# Antibody Fv variants against a putative quinol monooxygenase

Target, a putative quinol monooxygenase from Maridesulfovibrio sp.: MTARIKAKSGCVDELRARLEKSVGGCAGQEGLLIYYLHQDKDDPALFMVYGHFSSEASYRMHMDSELLRKTYDDIVGLVESLPEVKFWTMLEKTGV

Starting Fv, numbered sequentially along each chain: VH: EVQLVESGGGLVQPGGSLRLSCAASGFTSRHRGMNWVRQAPGKGLEWVSYINSPWNIIYYADSVKGRFTISRDNAKNSLYLQMNSLRAEDTAVYYCARGGIKYVNGGEYFTIEYWGQGTLVTVSS VL: DIVMTQSPLSLPVTPGEPASISCRSSQSLKTDRGVDLLDWYLQKPGQSPQLLIYLATNRLSGVPDRFSGSGSGTDFTLKISRVEAEDVGVYYCMQFWDLYTFGQGTRLEIK

Backbone model:
Amino acid sequence: MTARIKAKSGCVDELRARLEKSVGGCAGQEGLLIYYLHQDKDDPALFMVYGHFSSEASYRMHMDSELLRKTYDDIVGLVESLPEVKFWTMLEKTGV
Amino acid sequence: EVQLVESGGGLVQPGGSLRLSCAASGFTSRHRGMNWVRQAPGKGLEWVSYINSPWNIIYYADSVKGRFTISRDNAKNSLYLQMNSLRAEDTAVYYCARGGIKYVNGGEYFTIEYWGQGTLVTVSS
Amino acid sequence: DIVMTQSPLSLPVTPGEPASISCRSSQSLKTDRGVDLLDWYLQKPGQSPQLLIYLATNRLSGVPDRFSGSGSGTDFTLKISRVEAEDVGVYYCMQFWDLYTFGQGTRLEIK
Repeated sequence: MTARIKAKSGCVDELRARLEKSVGGCAGQEGLLIYYLHQDKDDPALFMVYGHFSSEASYRMHMDSELLRKTYDDIVGLVESLPEVKFWTMLEKTGV
Repeated sequence: EVQLVESGGGLVQPGGSLRLSCAASGFTSRHRGMNWVRQAPGKGLEWVSYINSPWNIIYYADSVKGRFTISRDNAKNSLYLQMNSLRAEDTAVYYCARGGIKYVNGGEYFTIEYWGQGTLVTVSS
Repeated sequence: DIVMTQSPLSLPVTPGEPASISCRSSQSLKTDRGVDLLDWYLQKPGQSPQLLIYLATNRLSGVPDRFSGSGSGTDFTLKISRVEAEDVGVYYCMQFWDLYTFGQGTRLEIK
């Protein structure tokens, strides 16, 4: 799973702080295997979350969680639109 | 007191369209997953569609993909189902249903807990 | 797709006697934390479904203690220790491991 998130003009620093807190707070969620926050190297207003879930159920539980509801309330006024979410099939992985 | 009230059911010809509505009231939180579940006359329950709130993550049963569209209006506490290209096999009572949180073994789990009274959709010539 | 199979489909019971309803899934419903994503519903005549048992074994508040759920993985059972007239209706299991699937229903009737 990847989620693309674009900050509104003037909201980059606050959005980053809120996203960092949200991602850190997700530690220990059932079936959440990888959950990494990224910022685009060229556009500081563009963020990406890379998520790997053990199942569709674990993704739904994550998105329905009280933490993610709080995340919505914290960021909805700071973003240009709701996150663009895409799902991927992992074909191969190595290392790290 | 929590309530879910469906409306918009009726008689429609095959190939026609209907829009179902569900008004939610008495809930202390607006951030719960919502479902449509249907029951054909004399038959069992069949899940139709799900929408997460507030993120609007959406799923459909294969039998309705491309024909039905779920949506919600959080300001009105309302859930909708736009049904297009209706078929005789879509004849059913349509229930609006809302998730409830359960905490077990340190996890959060979201069941289908609250149900409306249903609205009848009849697709017939 | 996960298939949910209930048995029996029709269950006539003498009042005061036990009842047992089986539900089988085509794959395990158990999460990494060992929780089974399986609920039980009752639809009384002319009513909407109501939740009875959540996550295989947990009775919803207000549900009489004569109702119990058991089982794990792929095999689940709903038991009523002593059936009362108010227990008539159709019982459904539902998986929510991958979207939602209901069993066919078990019609419980007093004979």

All structures and binding effects here are computed rather than measured, so they may be mistaken.

## 1. VH H31D

VH His31 lies against target Arg69 and hydrogen-bonds to Asp73. What does an acid do in this part of CDR-H1?

Result: The mutation is predicted to improve binding, and the variant becomes the template. Asp31 keeps only a backbone hydrogen bond to target Arg69. A negative charge may suit that arginine's surroundings, though no salt bridge appears.

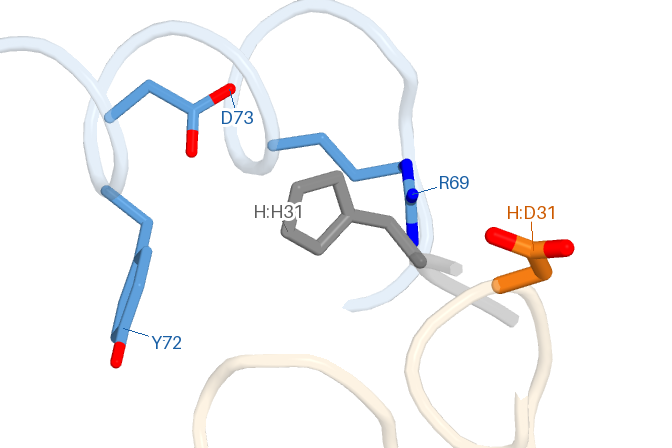
VH H31D near target Arg69, Tyr72 and Asp73, with the old side chain gray, the new one orange and the target blue. Dashes in these pictures mark polar contacts in a single prediction; the text follows the consensus of the predictions, so the two can differ.

## 2. VH S53G

VH Ser53, in CDR-H2, grazes target Arg69. Does its side chain matter?

Result: The change is predicted to be tolerated, with no clear gain, so the template stays. Gly53 has no steady contact. VH Arg30 meets target Tyr72 while VH Asp31 loses its bond to Arg69, changes that may offset each other.

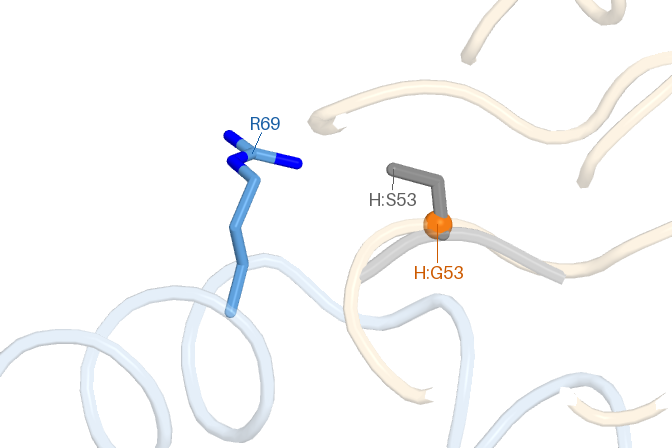
VH S53G beside target Arg69.

## 3. VH E108K

VH Glu108, in CDR-H3, rests on target Ser65 and Glu66, close to the latter's like charge. What follows from reversing its charge?

Result: This is predicted to be severely damaging, and the template is kept. The variant cannot be placed reliably on the target. Simple charge pairing would favor lysine, and the contacts do not explain the loss.

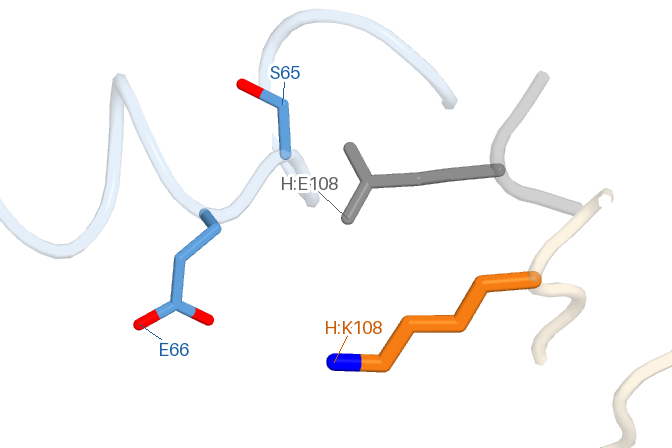
VH E108K with target Ser65 and Glu66.

## 4. VH W55H

VH Trp55, in CDR-H2, nestles among target Met63, Leu68, Thr71, Tyr72, Ile75 and Pro83, and hydrogen-bonds to the Leu68 backbone. How does a smaller ring fare?

Result: Affinity is expected to fall sharply, so Trp55 stays. No dependable binding arrangement emerges. Histidine is probably too small and polar to fill this largely hydrophobic pocket.

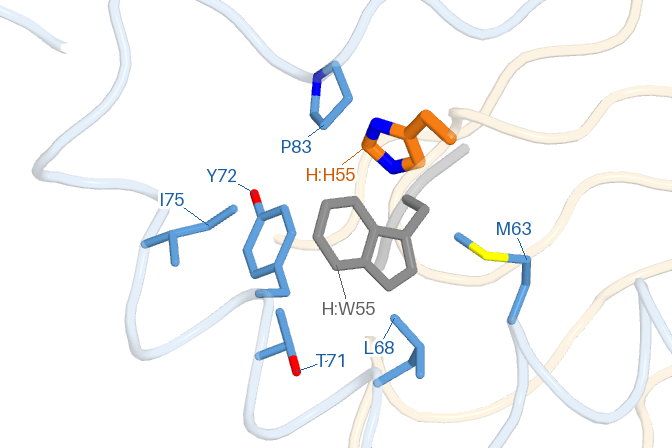
VH W55H laid onto the template's pose, among target Met63, Leu68, Thr71, Tyr72, Ile75 and Pro83.

## 5. VH G33A and G107Q, VL R33K and L99S

Neither VH glycine has a steady contact. VL Arg33 forms a salt bridge with target Glu30 and bonds to the Gly28 backbone, while VL Leu99 brushes Arg60. What do these mutations do together?

Result: The variant is superior by the score and becomes the template. VH Gln107 hydrogen-bonds to the backbone of target Gly28 and Glu30, and VH Ala33 skims Asp64. VL Lys33 stays against Glu30 without the salt bridge, and the VL Ser99 backbone bonds to Glu56. The new hydrogen bonds plausibly help, but no mutation can be credited alone.

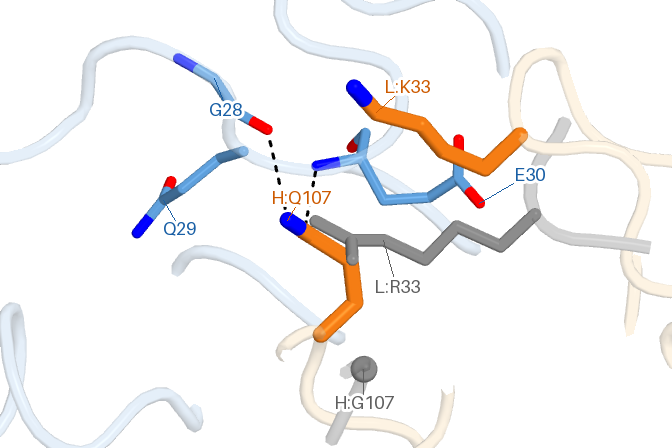
VL R33K and VH G107Q by target Gly28, Gln29 and Glu30.

## 6. VH W55S

VH Trp55 still occupies the pocket around target Met63, Leu68 and Tyr72. What happens with serine there?

Result: Binding is predicted to be greatly impaired, and the template stands. The complex cannot be modelled with confidence. As with histidine, the likely cause is the loss of a broad nonpolar surface.

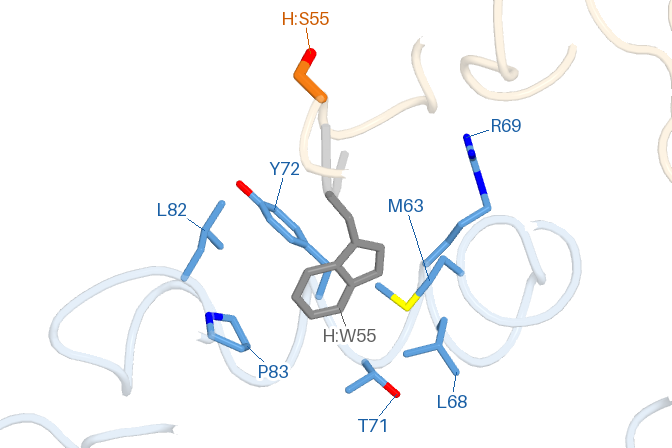
VH W55S laid onto the template's pose, with target Met63, Leu68, Tyr72 and neighboring residues.

## 7. VH Y50N

The ring of VH Tyr50, in CDR-H2, leans on target Arg60. How does a short amide compare?

Result: It is inferior by the score and is not adopted. Asn50 makes no steady contact. An aromatic face suits arginine's flat, charged end, which asparagine is probably too short to reach.

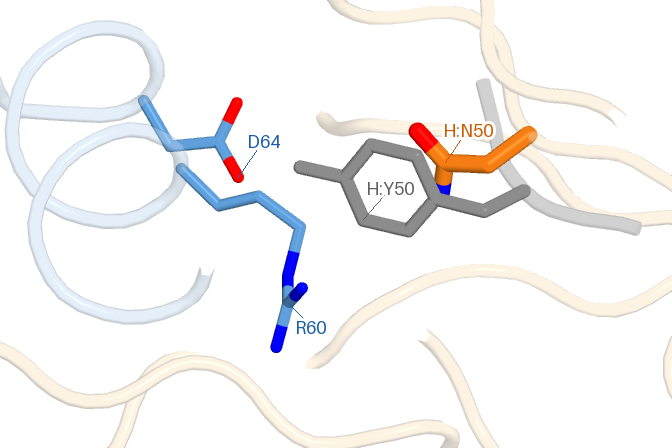
VH Y50N near target Arg60 and Asp64.

## 8. VH E108L, Y109R and F110L, VL Y100F

VH Glu108 contacts target Ser65 and Glu66, VH Tyr109 bonds to Glu30 and touches Met61, and VH Phe110 covers Met61 and Asp64. VL Tyr100 lies along Arg60. What comes of replacing them all?

Result: The combination is predicted to be highly damaging and is dropped. Both leucines settle against target Asp64, VH Arg109 finds no steady partner, and VL Phe100 stays on Arg60. Losing the CDR-H3 rings over Met61 may contribute, though the effects cannot be separated.

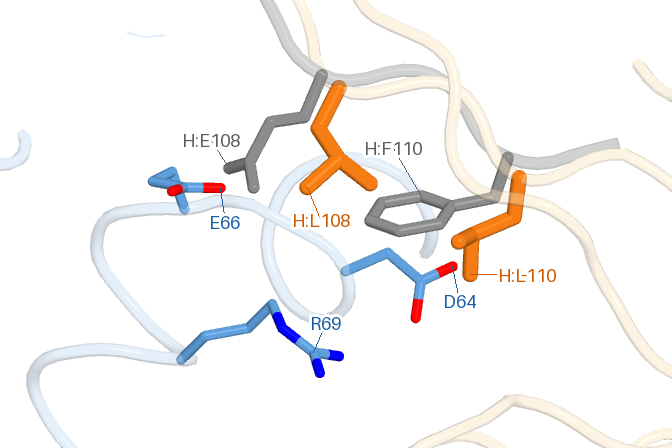
VH E108L and F110L, with the template laid onto the new pose, near target Asp64, Glu66 and Arg69.

## 9. VL F96W

VL Phe96, in CDR-L3, bonds to target Arg60 through its backbone. What does a larger ring do?

Result: Tryptophan is expected to enhance affinity, and it joins the template. It keeps the backbone bond and reaches target Ala57 and Met61. The gain probably comes from covering these nonpolar side chains.

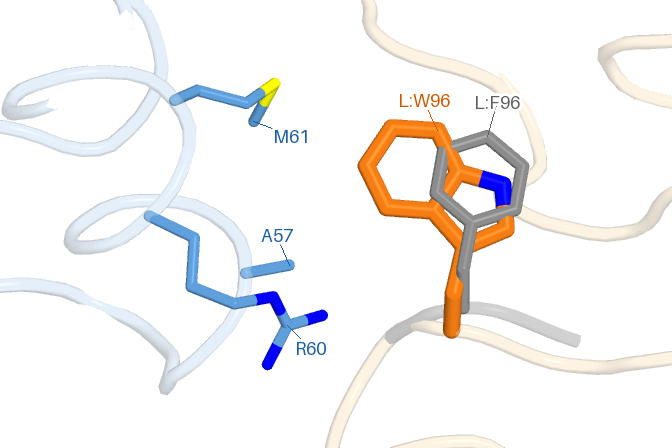
VL F96W with target Ala57, Arg60 and Met61.

## 10. VH D31H

VH Asp31 makes a backbone hydrogen bond to target Arg69. What if the original histidine returns?

Result: Predicted binding is about the same, so Asp31 remains. His31 keeps the bond and also rests against target Arg69. Aspartate's earlier advantage seems to depend on the surrounding sequence.

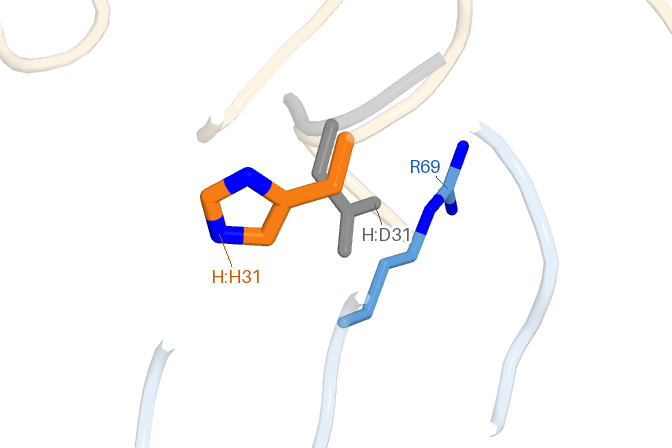
VH D31H beside target Arg69.

## 11. VH R32V, VL K33R, D98H and Y100Q

VH Arg32 forms a salt bridge with target Glu66, and VL Lys33 contacts Glu30. VL Asp98 sits near the like-charged Glu56, and VL Tyr100 lies against Arg60 and bonds to it. How does this set fare?

Result: It is far inferior by the score, leaving the template unchanged. VH Val32 has no steady contact, and VL Gln100 only grazes target Arg60. These losses may outweigh a bond from VL Arg33 to the Gly28 backbone and any charge relief from VL His98.

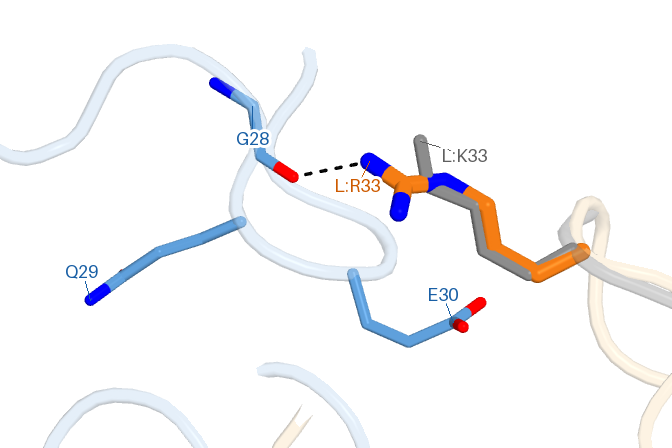
VL K33R by target Gly28, Gln29 and Glu30.

## 12. VL V35I, L37V, D98Y and Y100K

In CDR-L1, VL Val35 and Leu37 lightly touch target Glu30 and Ala57, respectively. VL Asp98 is near Glu56, and VL Tyr100 holds Arg60. What is the joint effect?

Result: A large reduction in affinity is expected, and none of the mutations is kept. VL Ile35, Val37 and Lys100 lack steady contacts, while VL Tyr98 skims target Glu56. Trading a ring for a positive charge beside Arg60 is a plausible cause, though it is not isolated.

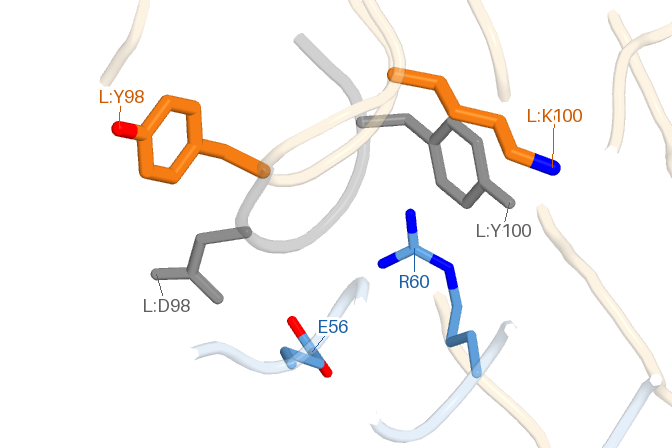
VL D98Y and Y100K near target Glu56 and Arg60.

## 13. VH S29F, VL V35K

VH Ser29, in CDR-H1, has no steady target contact, and VL Val35 brushes target Glu30. What do a ring and a positive charge do here?

Result: The pair is predicted to be advantageous and is carried into the template. VH Phe29 stays clear of the target, and VL Lys35 still only brushes Glu30. VH Pro54 gains contact with Arg69, while VH Arg32 loses both its Glu66 salt bridge and its unfavorable proximity to Arg69. Loop reshaping or attraction to Glu30 could contribute, but the contacts give no clear explanation.

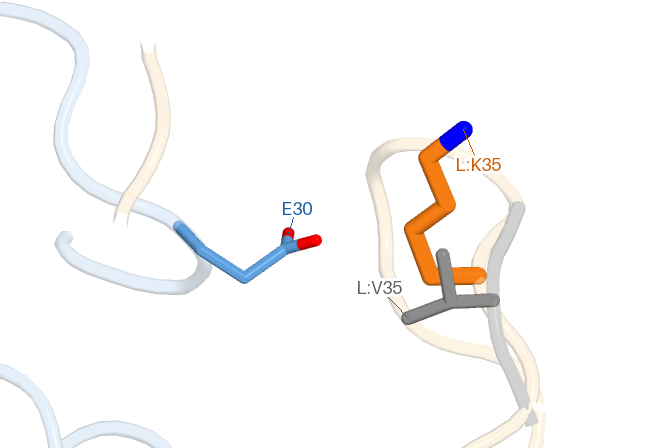
VL V35K beside target Glu30.

## 14. VH D31H, VL W96H

VH Asp31 now only grazes target Arg69, while VL Trp96 covers Ala57 and Met61. How does histidine do at both positions?

Result: The mutations are predicted to impair binding, so the template holds. VH His31 rests on target Arg69. VL His96 keeps the backbone bond to Arg60 but loses Ala57 and Met61. Since D31H alone was neutral in the previous template, the smaller VL ring is the likelier cause.

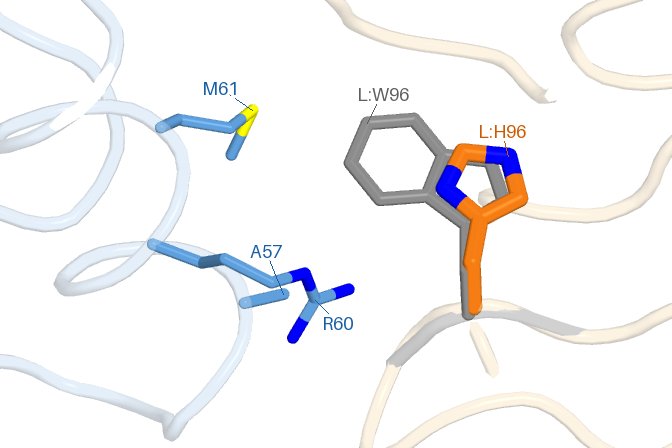
VL W96H with target Ala57, Arg60 and Met61.

## 15. VH D31A, N52H and Y103G, VL S99R

VH Asp31 and Tyr103 lightly touch target Arg69 and Glu66, respectively. VH Asn52 bonds to the Met63 backbone, and the VL Ser99 backbone bonds to Glu56. What happens when all are changed?

Result: By the score, the variant is much inferior, and it is set aside. VH His52 bonds to target Asp64 instead, VH Ala31 grazes Asp64, and VH Gly103 has no steady contact. VL Arg99 adds a backbone bond to Arg60, but the salt bridge from VH Arg30 to Asp73 disappears. The heavy-chain loops may have shifted unfavorably.

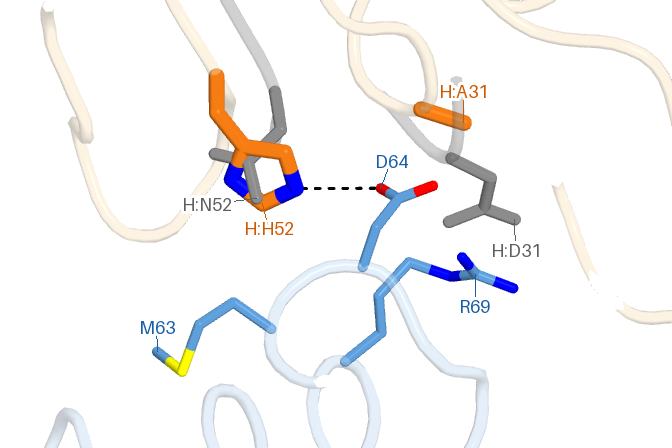
VH N52H and D31A near target Met63, Asp64 and Arg69.

## 16. VH S53Y

VH Ser53 sits at the fringe of target Asp64 and Arg69. What does a bulky side chain do there?

Result: Tyrosine is expected to reduce affinity, and serine is retained. The Tyr53 backbone bonds to target Arg69, but VH Arg30, Asn52 and Trp55 lose their contacts with Asp73, Met63 and Ile75, respectively. With glycine tolerated earlier, this suggests that bulk disturbs the loop's fit.

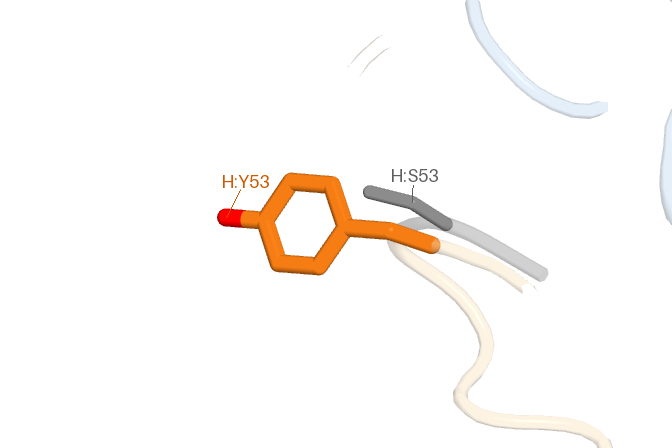
VH S53Y, with no target residue close enough to be drawn.

## 17. VH P54L and E108Y, VL L37R and S99K

VH Pro54 lies against target Arg69 and Tyr72, and VH Glu108 touches Ser65 and bonds to the Glu66 backbone. VL Leu37 skims Ala57, and VL Ser99 bonds to Glu56 through its backbone. How do these substitutions combine?

Result: They are predicted to impair binding severely and are not kept. No trustworthy placement is found, so contacts cannot identify a cause. Replacing VH Glu108 is a suspect, given E108K, as is losing the proline's rigidity beside VH Trp55.

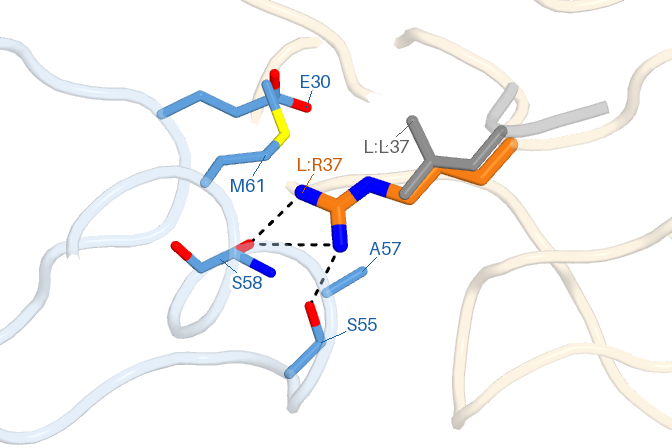
VL L37R near target Glu30, Ser55, Ala57, Ser58 and Met61.

## 18. VH S53N and Y109H, VL D98N and S99F

VH Ser53 grazes target Asp64 and Arg69, and VH Tyr109 engages Glu30 and Met61. VL Asp98 and Ser99 both sit by Glu56. What does this group of mutations do?

Result: The predicted damage is large, and the template is unchanged. VH His109 loses target Glu30 and hardly reaches Met61, while VH Asn53 stays peripheral. VL Asn98 removes the like charge and VL Phe99 settles against Glu56. Losing the tyrosine's contacts may outweigh both, though that is not tested alone.

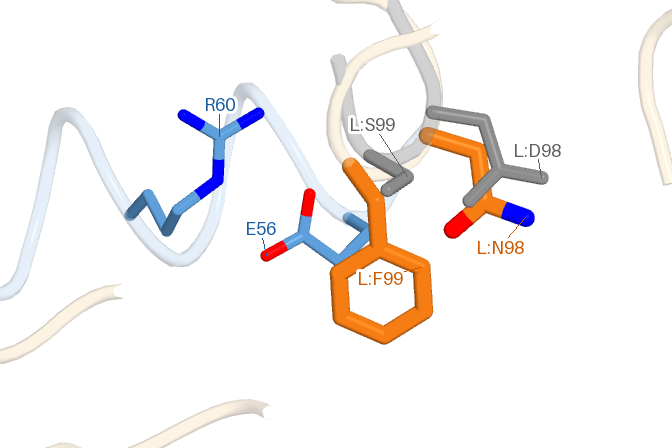
VL S99F and D98N near target Glu56 and Arg60.

## What does this target want from a binder?

The best design is variant 13, far superior to the start by the score and with a confidently modelled interface. It carries VH S29F, H31D, G33A and G107Q, and VL R33K, V35K, F96W and L99S.

Its sequence: VH: EVQLVESGGGLVQPGGSLRLSCAASGFTFRDRAMNWVRQAPGKGLEWVSYINSPWNIIYYADSVKGRFTISRDNAKNSLYLQMNSLRAEDTAVYYCARGGIKYVNGQEYFTIEYWGQGTLVTVSS VL: DIVMTQSPLSLPVTPGEPASISCRSSQSLKTDKGKDLLDWYLQKPGQSPQLLIYLATNRLSGVPDRFSGSGSGTDFTLKISRVEAEDVGVYYCMQWWDSYTFGQGTRLEIK

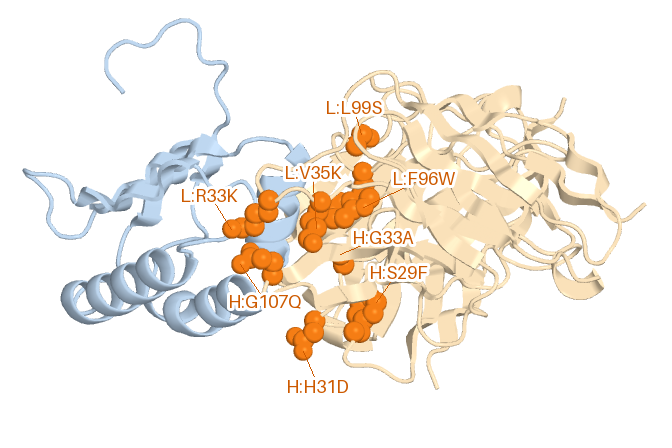
The final complex, with the target pale blue, the binder pale orange and side chains that differ from the start as orange spheres.

The predictions favor large aromatic side chains: VH Trp55 in the pocket around target Met63, Leu68 and Tyr72, VL Trp96 over Ala57 and Met61, and VH Tyr50 against Arg60. VL Tyr100 on Arg60 and VH Tyr109 and Phe110 on Met61 fit this pattern, though they are changed only in combinations.

Polar contacts surround these rings in the model. VH Gln107 and Tyr109 and VL Thr31 and Lys33 hydrogen-bond to the target loop at Gly28 and Glu30. VH Asn52 bonds to the Met63 backbone, and VH Arg30 pairs with Asp73.

The predictions argue against shrinking the aromatic anchors or adding bulk at VH 53. They also favor keeping VH Glu108 despite the nearby target Glu66, so a like charge alone is a poor reason to replace a residue.